A histidine on one of the target's helices marked this site, lying beside a strand whose backbone was open to pairing. The target was the hydrogenase maturation factor HypA from Planctomycetota, and the binder was a nanobody. All structures and binding effects here were computed, not measured, and may be mistaken.

Target sequence: MHEVALVESLLQSVQEHIHDSGVTGQVRRVEVVIGRLSGVVPEAFRFAFEVLSPDVLGPGCELVIREIPAVCRCRQCGAVSELSEMILYCPRCQSDDVLIEGGRDLLLQSIELDEEAESGDPRPGEPD

Starting nanobody: QVQLQESGGGLVQAGGSLRLSCAASGRTSILGEIGWFRQAPGKEREFVATVNLGSGTIVYADFVKGRFTLSRDNAKNMVYLQMNSLKPEDTAVYYCGAADKGERKPYRLEPEYWGQGTQVTVSS

The predicted pose of the binder on its target:
């Protein structure tokens, strides 16, 4: 499933950000931004996250999804239009001098950590 | 060479809000991460929130619990920390810290550049 592969990639990105920054703690919450024209189905993405994240981030990690539209900003007529499909021209004046913003991406927006778990496992053979 | 300057600290009552600002100047194009740290009296400096300047991903420490929001204005080389629902335990000197794009340290983000700090005091 396409969403399963995306979640696997997301989880690896979360781990890499935590590892690279050197902060410690368990991941409590992950916020993603899903563009409406990204082809990602939020409910399928959430289901895949719930299945996969416990093995990677530990149990209880919350997923927050924020959906955003794609926006066409026309430099010729100045119109700002929400797009229901991927087009590369202004839907109002047909100019190709446009900026297409948002709406096509899957973005890891933020990571919230839990308190650092104590490393409390006793060493093998250590007396009480 | 990068210089960081914090502002926006002050005295506020519990439940209140403050917005901290960090102005970055100099060779800011070499930076890979920038964020906020704090040090309460008698405690070690701790991570609050950082942003990866390449990916845009923000990492928040556990005690933030949605109360603080890191944001930035790339055109002005500004990084902000909006602090809401402040508690007396948030009392600390808050520092802006930044690290180069280069190799990171294996344990924790250790900023190579620090601001002078701004005092935040939350009264009960």
């Amino acid at each position: 499933m396409h969403e399963v592969a995306l979640v696997e990639s997301l989880l690896q990105s979360v781990q890499e950000h935590i590892h690279d920054s050197g902060v410690t703690g368990q991941v409590r919450r992950v916020e993603v931004v899903i563009g409406r024209l990204s082809g990602v189905v939020p409910e399928a993405f959430r289901f895949a996250f719930e299945v996969l994240s416990p093995d990677v981030l530990g149990p209880g990690c919350e997923l927050v999804i924020r959906e955003i539209p794609a926006v066409c900003r026309c430099r010729q007529c100045g119109a700002v239009s929400e797009l229901s499909e991927m087009i590369l021209y202004c839907p109002r004046c047909q100019s190709d001098d446009v900026l297409i913003e948002g709406g096509r991406d899957l973005l890891l927006q933020s990571i919230e950590l839990d308190e650092e778990a104590e490393s409390g496992d006793p060493r093998p053979g250590e007396p009480d | 060479q990068v210089q960081l300057q914090e502002s926006g600290g002050g005295l506020v009552q519990a439940g209140g809000s403050l917005r901290l600002s960090c102005a970055a100047s100099g060779r800011t194009s070499i930076l890979g991460e920038i964020g906020w740290f704090r040090q309460a009296p008698g405690k070690e400096r701790e991570f609050v929130a950082t942003v990866n300047l390449g990916s845009g991903t923000i990492v928040y420490a556990d005690f933030v619990k949605g109360r603080f929001t890191l944001s930035r204005d790339n055109a002005k080389n500004m990084v902000y920390l909006q602090m809401n629902s402040l508690k007396p335990e948030d009392t600390a000197v808050y520092y802006c810290g930044a690290a180069d794009k280069g190799e990171r340290k294996p344990y924790r983000l250790e900023p190579e550049y620090w601001g002078q700090g701004t005092q935040v005091t939350v009264s009960s």

Residues are numbered sequentially along each chain, not by an antibody scheme. At the start, the binder's CDR2 residues Ser55 and Thr57 hydrogen-bonded to that histidine, the target's His17. Binder Ile58, Tyr60 and Asp62 paired backbone to backbone with the target strand from Gln109 to Leu113, while Arg104 in CDR3 reached the target's His19. Each round made substitutions in the template, meaning the best design so far, and was judged against it.

## Round 1: positions 33 and 57

With binder Glu33 to Leu and Thr57 to Leu, the modelled interface deteriorated sharply. Glu33, in CDR1, had only grazed the target's Ser21. Thr57 had hydrogen-bonded to target His17 and the Leu108 backbone, and rested against both residues and Ile111. Leucine has no hydroxyl and branches farther from the backbone, which may have mattered, but no reliable pose emerged to show it. The template stayed.

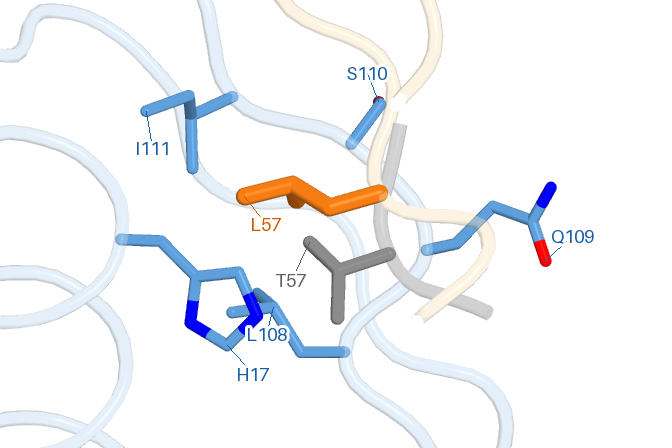
Thr57 to Leu near target His17, Leu108 and Ile111, with the old side chain gray, the new one orange and target residues blue. Throughout, dashed lines are the polar contacts of just the one model drawn; only those that persist from model to model count as bonds in the text.

## Round 2: positions 33 and 99

Binder Glu33 to Asn and Ala99 to Leu improved the modelled interface. Asn33 brushed the target's Asp20 and Ser21, and Leu99 in CDR3, where alanine had made no lasting contact, brushed Asp20 through Gly22. The pose shifted, bringing binder Leu109 against target Gly22. Removing a negative charge near Asp20 and adding nonpolar bulk could each have helped. Both substitutions entered the template.

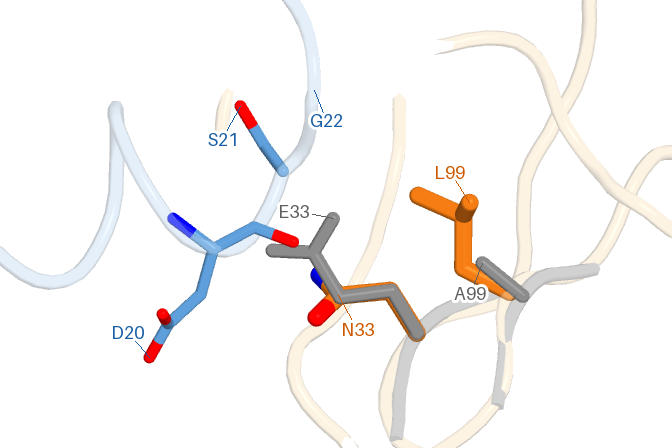
Glu33 to Asn and Ala99 to Leu beside target Asp20, Ser21 and Gly22, with the old binder overlaid on the new pose.

## Round 3: positions 56 and 107

After binder Gly56 to Asp and Tyr107 to Phe, the modelled interface deteriorated severely, with no dependable pose. Gly56 had lightly touched the target's Gln109, and Tyr107 its Asp121 and Arg123. Those faint contacts did not explain the result, although glycine permits loop conformations that other residues resist. Neither substitution was kept.

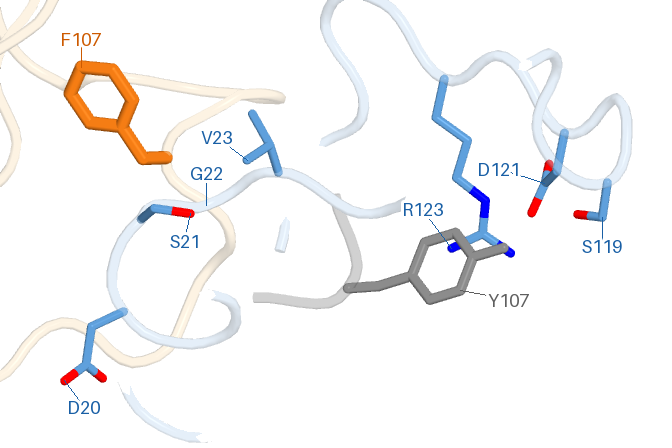
Tyr107 to Phe, overlaid on the template's pose near target Asp121 and Arg123.

## Round 4: positions 33 and 105

Binder Asn33 to Glu and Lys105 to Arg caused a large deterioration in the modelled interface. Asn33 had skimmed the target's Asp20 and Ser21, and Lys105 its His19; the variant could not be placed with confidence. Restoring an acid near Asp20 might have been unfavorable, though the starting design had accommodated Glu33. The template was unchanged.

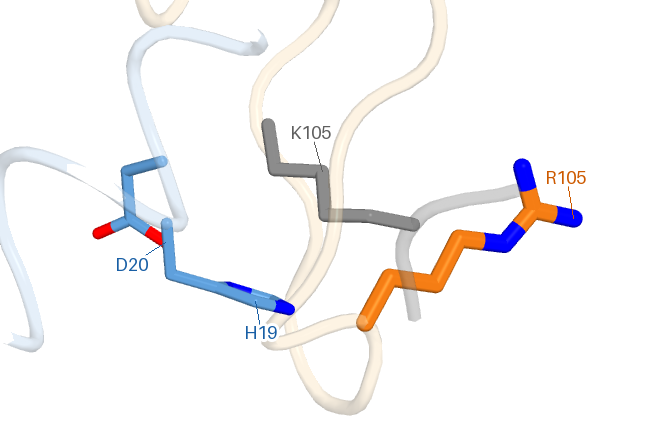
Lys105 to Arg, overlaid on the template's pose beside target His19 and Asp20.

## Round 5: positions 105 and 107

The binder took Lys105 to Leu and Tyr107 to Glu, and the modelled interface held about level. The old CDR3 side chains had made glancing contact with target His19 and with Asp121 and Arg123, respectively. Neither replacement touched the target consistently, suggesting that these positions contributed little in this template. The pair was set aside.

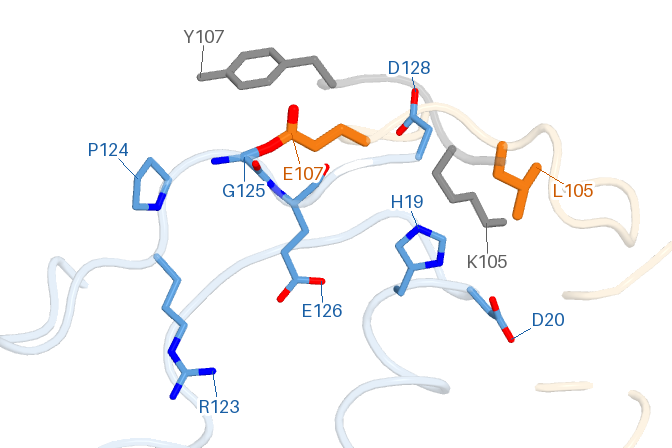
Tyr107 to Glu and Lys105 to Leu, with target His19, Asp20, Arg123 and Glu126.

## Round 6: positions 52 and 57

With binder Asn52 to Leu and Thr57 to Arg, the modelled interface deteriorated greatly. Both original residues had lain against the target's His17, with Thr57 also bridging to the strand at Leu108. A long, charged arginine probably fitted poorly between helix and strand, but without a credible pose its effect could not be separated from the leucine's. Both were dropped.

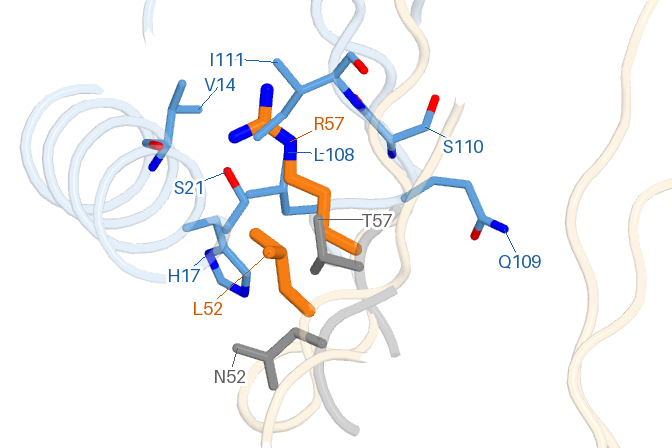
Thr57 to Arg and Asn52 to Leu, overlaid on the template's pose near target His17 and Leu108.

## Round 7: positions 58 and 107

Binder Ile58 to Pro and Tyr107 to Arg brought an improvement in the modelled interface. Proline, lacking an amide hydrogen, gave up the backbone bond to target Gln109, but kept the one to Ile111 and settled against Ser110. Binder Val59 gained contact with target Ile18, while Thr57 lost its His17 hydrogen bond and its Ile111 contact. Arg107 sat near the target's like-charged Arg123, hardly an obvious benefit. New packing and a stiffer CDR2 may have outweighed the losses, and both substitutions were carried forward.

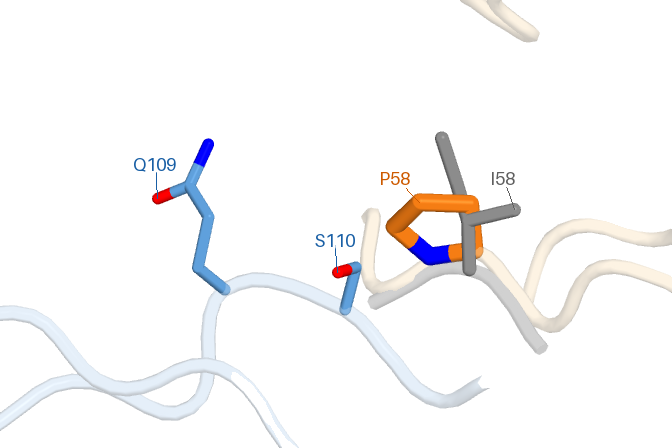
Ile58 to Pro beside target Gln109 and Ser110.

## Round 8: positions 33 and 107

Following binder Asn33 to Lys and Arg107 to Tyr, the modelled interface deteriorated heavily and no trustworthy pose remained. The reversion removed a positive charge that had sat near target Arg123, and tyrosine had served in earlier templates. Suspicion therefore leaned toward the long lysine, although Asn33 had only brushed the target's Asp20 and Ser21. The template stood.

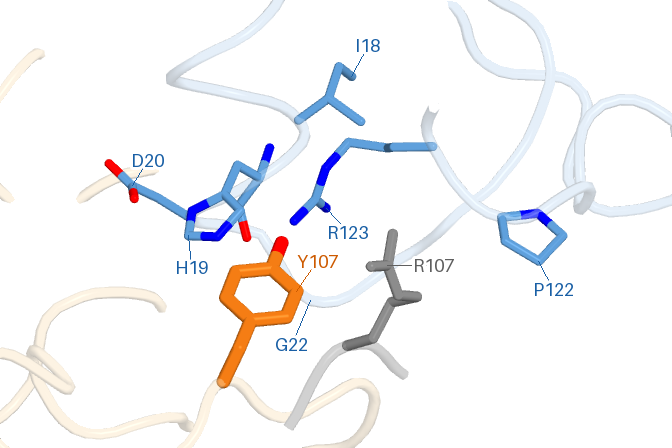
Arg107 to Tyr, overlaid on the template's pose with target Asp20, Gly22 and Arg123.

## Round 9: positions 55 and 109

Binder Ser55 to Thr and Leu109 to Gln improved the modelled interface. Thr55 preserved the hydrogen bond to target His17 and added packing, plausibly through its extra methyl group. Binder Gln109 exchanged leucine's packing on target Gly22 for a backbone-to-backbone bond.

Elsewhere, binder Lys105 gained hydrogen bonds to target His19 and the Asp20 backbone. Binder Arg108 formed a salt bridge with target Glu115, which lost its bond to the backbone of binder Phe47. The substitutions joined the template together, with their shares of the gain unresolved.

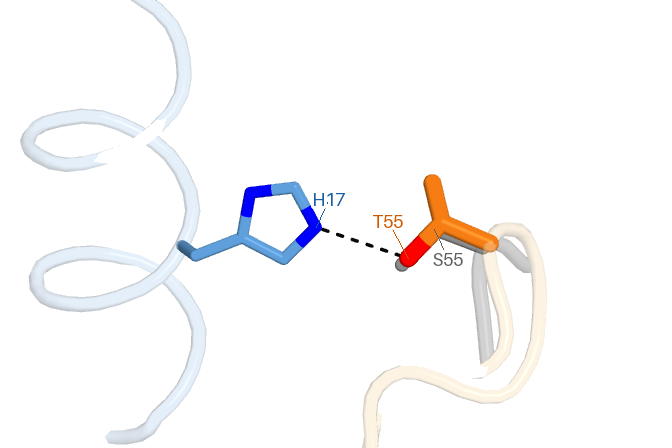
Ser55 to Thr beside target His17.

## Round 10: positions 102 and 103

Binder Gly102 to Ala and Glu103 to Lys left the modelled interface essentially unchanged. Their faint contacts with the target's Asp20 and His19 disappeared. Binder Arg104 took over from Lys105 in hydrogen bonding to those target residues, so CDR3 seemed to have traded one arrangement for an equivalent one. Neither substitution was adopted.

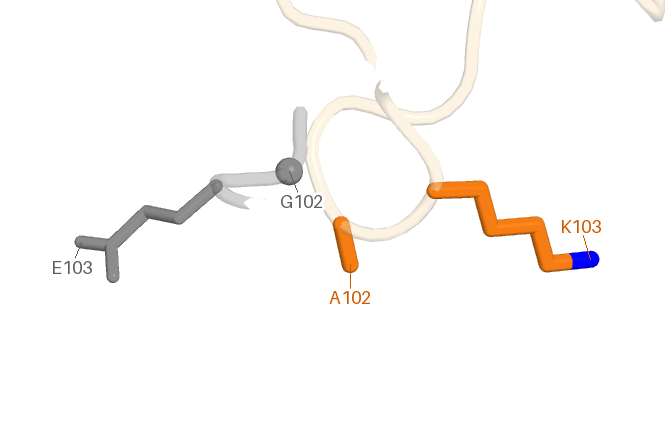
Gly102 to Ala and Glu103 to Lys, with no target residue close enough to be drawn.

## Round 11: positions 58 and 59

With binder Pro58 to Arg and Val59 to Pro, the modelled interface deteriorated drastically, leaving no reliable pose. Pro58 had paired with the target's Ile111, and Val59 had nestled among its Ile18, Ile111 and Leu113. A proline at 59 could have distorted the paired strand and spoiled this hydrophobic fit, though the arginine may have contributed. The template was retained.

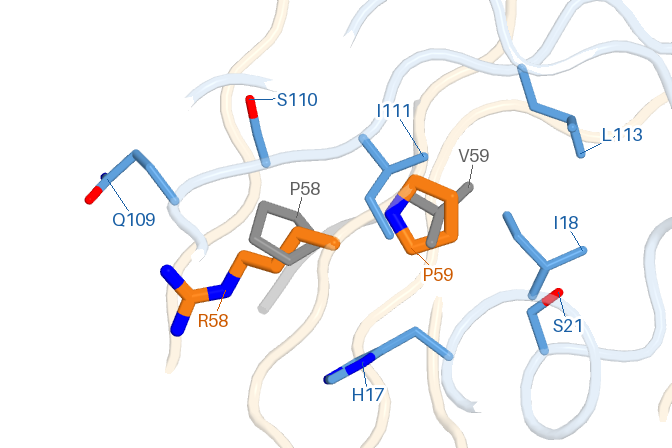
Val59 to Pro and Pro58 to Arg, overlaid on the template's pose near target Ile18, Ser110, Ile111 and Leu113.

## Round 12: positions 33 and 57

Binder Asn33 to Arg and Thr57 to Tyr produced a steep deterioration in the modelled interface. Asn33 had lain at the fringe of target Asp20 and Ser21, and Thr57 between His17 and Leu108. Both replacements were much larger, so crowding was plausible, but no convincing pose was available to check. Both were discarded.

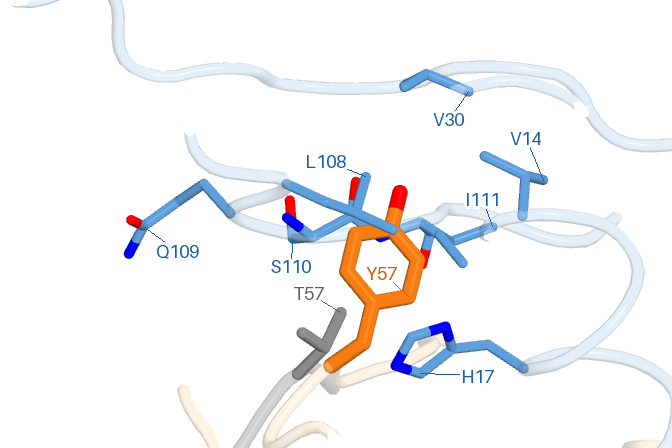
Thr57 to Tyr, overlaid on the template's pose near target His17 and Leu108.

## Round 13: positions 57 and 105

After binder Thr57 to Ile and Lys105 to Arg, the modelled interface was much as before. Ile57 lost the hydrogen bond to the target's Leu108 backbone but still packed against His17 and Leu108. Arg105 kept its backbone bond to target His19 and let go of Asp20. Isoleucine shares threonine's branching at the beta carbon, suggesting that shape mattered more at 57 than the hydroxyl. The template did not change.

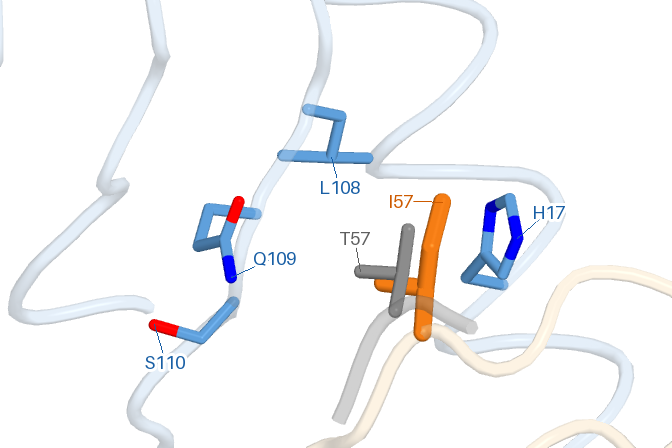
Thr57 to Ile beside target His17 and Leu108.

## Round 14: positions 50 and 57

Binder Thr50 to Asn and Thr57 to Ser made the modelled interface deteriorate substantially. Asn50 stayed against target Ser21 and added a bond to its backbone. Ser57 kept its contacts with target Leu108 and bonded to His17 through its own backbone, but no longer packed on it. The pose shifted: binder Asn52 and Thr55 also lost their packing on His17, and Pro58 left target Ser110. The extra hydrogen bonds apparently could not make up for the looser fit, and neither substitution was kept.

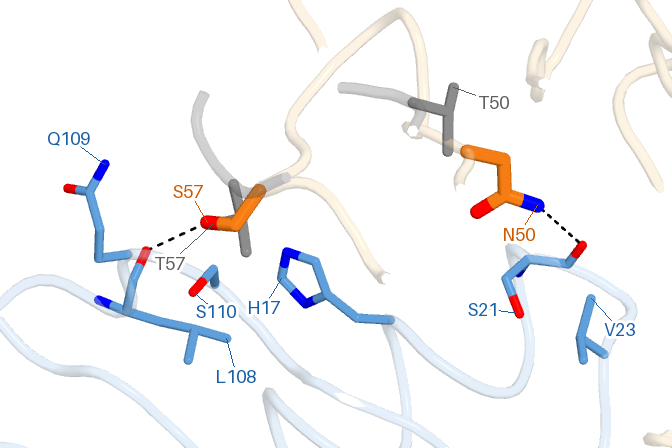
Thr57 to Ser and Thr50 to Asn, with target His17, Ser21 and Leu108.

## Round 15: positions 58 and 99

With binder Pro58 to Leu and Leu99 to Trp, the modelled interface deteriorated. Leu58 restored the backbone bond to target Gln109, Trp99 pressed on target Ser21, and binder Thr57 regained its bond to His17. However, binder Val59 lost target Ile18. This largely reversed the contact changes of round 7, hinting that the hydrophobic contact was worth more than those bonds, though tryptophan's bulk was another possible cause. The template stayed.

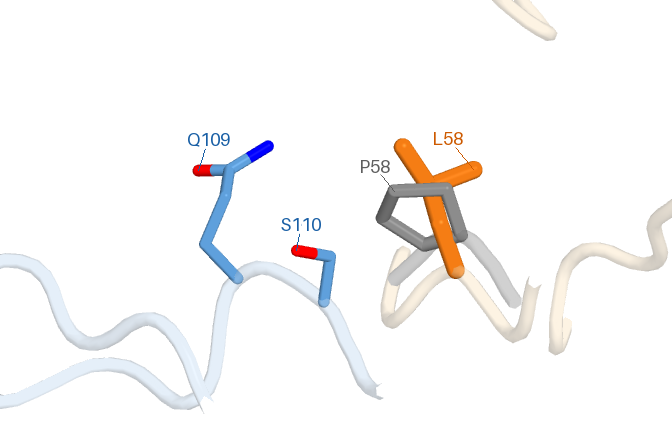
Pro58 to Leu beside target Gln109 and Ser110.

## Round 16: positions 52 and 57

Binder Asn52 to Arg and Thr57 to Tyr led to a severe deterioration of the modelled interface, with no settled pose. Two compact residues that had rested on the target's His17 became bulky ones. As in round 12, tyrosine may have been too large for the space beside target Leu108, but again it was not tested alone. Neither was carried forward.

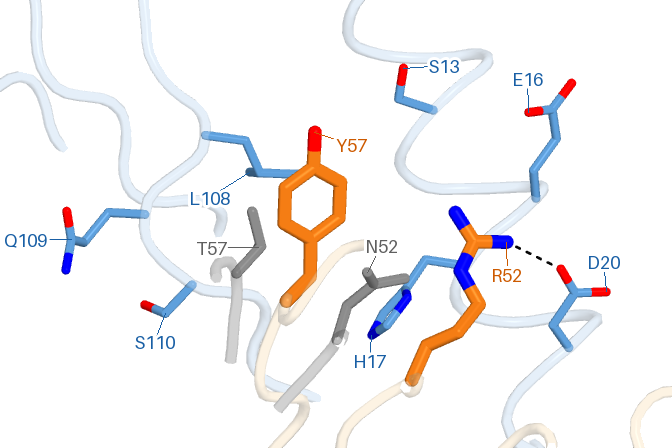
Thr57 to Tyr and Asn52 to Arg near target Glu16, His17, Asp20 and Leu108.

## Round 17: positions 57 and 108

The binder received Thr57 to Gln and Arg108 to Tyr, and the modelled interface deteriorated sharply. Arg108 had hydrogen-bonded to target Thr24 and formed a salt bridge with Glu115, which neutral tyrosine could not reproduce. Glutamine lacked the compact branch that Thr57 had set against target His17 and Leu108. Either loss might explain why no reliable pose was found. Both were rejected.

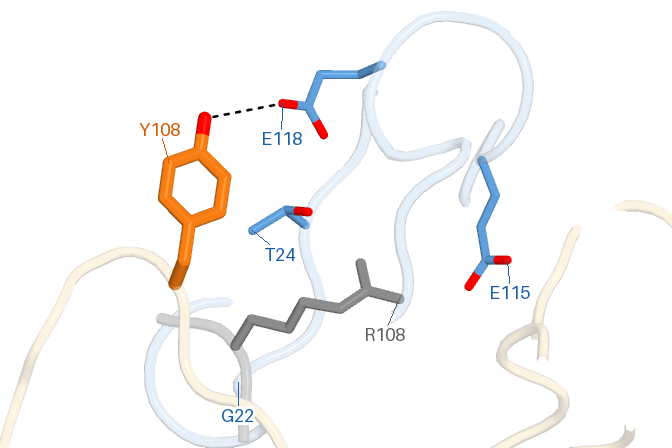
Arg108 to Tyr near target Thr24 and Glu115.

## The resulting design

The best design was the template from round 9, carrying Asn33, Thr55, Pro58, Leu99, Arg107 and Gln109. Its modelled interface was confidently placed and greatly improved over the start. In this complex, binder Arg107 lay against target Thr24 and formed a salt bridge with Glu126.

Final nanobody: QVQLQESGGGLVQAGGSLRLSCAASGRTSILGNIGWFRQAPGKEREFVATVNLGTGTPVYADFVKGRFTLSRDNAKNMVYLQMNSLKPEDTAVYYCGALDKGERKPRRQEPEYWGQGTQVTVSS

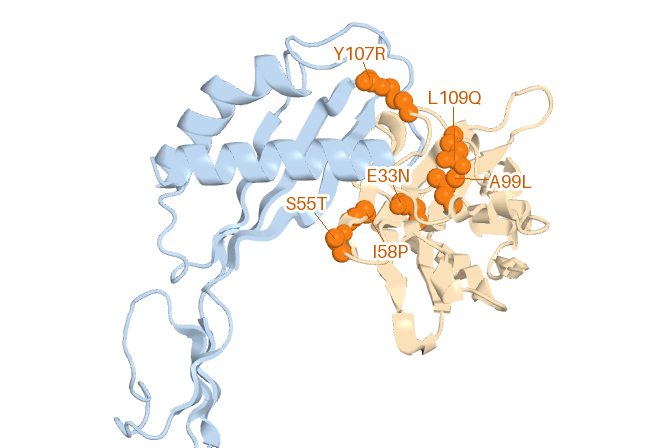
The whole final complex, with the target pale blue, the binder pale orange and side chains that differ from the start as orange spheres.

## What the target wanted

Because substitutions came in pairs, single-position preferences remained inferences. The predictions favored a binder whose residues 58 to 62 paired with the target strand at Ile111 and Leu113. Pro58 and Tyr60 covered target Ser110, and a hydrophobic Val59 met target Ile18, Ile111 and Leu113. Around the target's His17, they favored compact side chains: Asn52, Thr55 and a beta-branched residue at 57, either threonine or isoleucine.

At the other side of the site, the favored binder had a small, neutral Asn33 and a nonpolar Leu99 near target Asp20 and Ser21. Its Gln109 backbone bonded to target Gly22, and its Arg107 and Arg108 faced the target's Glu126 and Glu115. Binder positions 102, 103 and 105 appeared more permissive.

The predictions disfavored designs with long or charged replacements at binder position 33, larger residues at 52, anything tried at 57 that lacked a beta branch, aspartate at 56, proline at 59 or tyrosine at 108. Above all, they argued against gaining hydrogen bonds at the expense of close packing on the target's His17 and Ile18.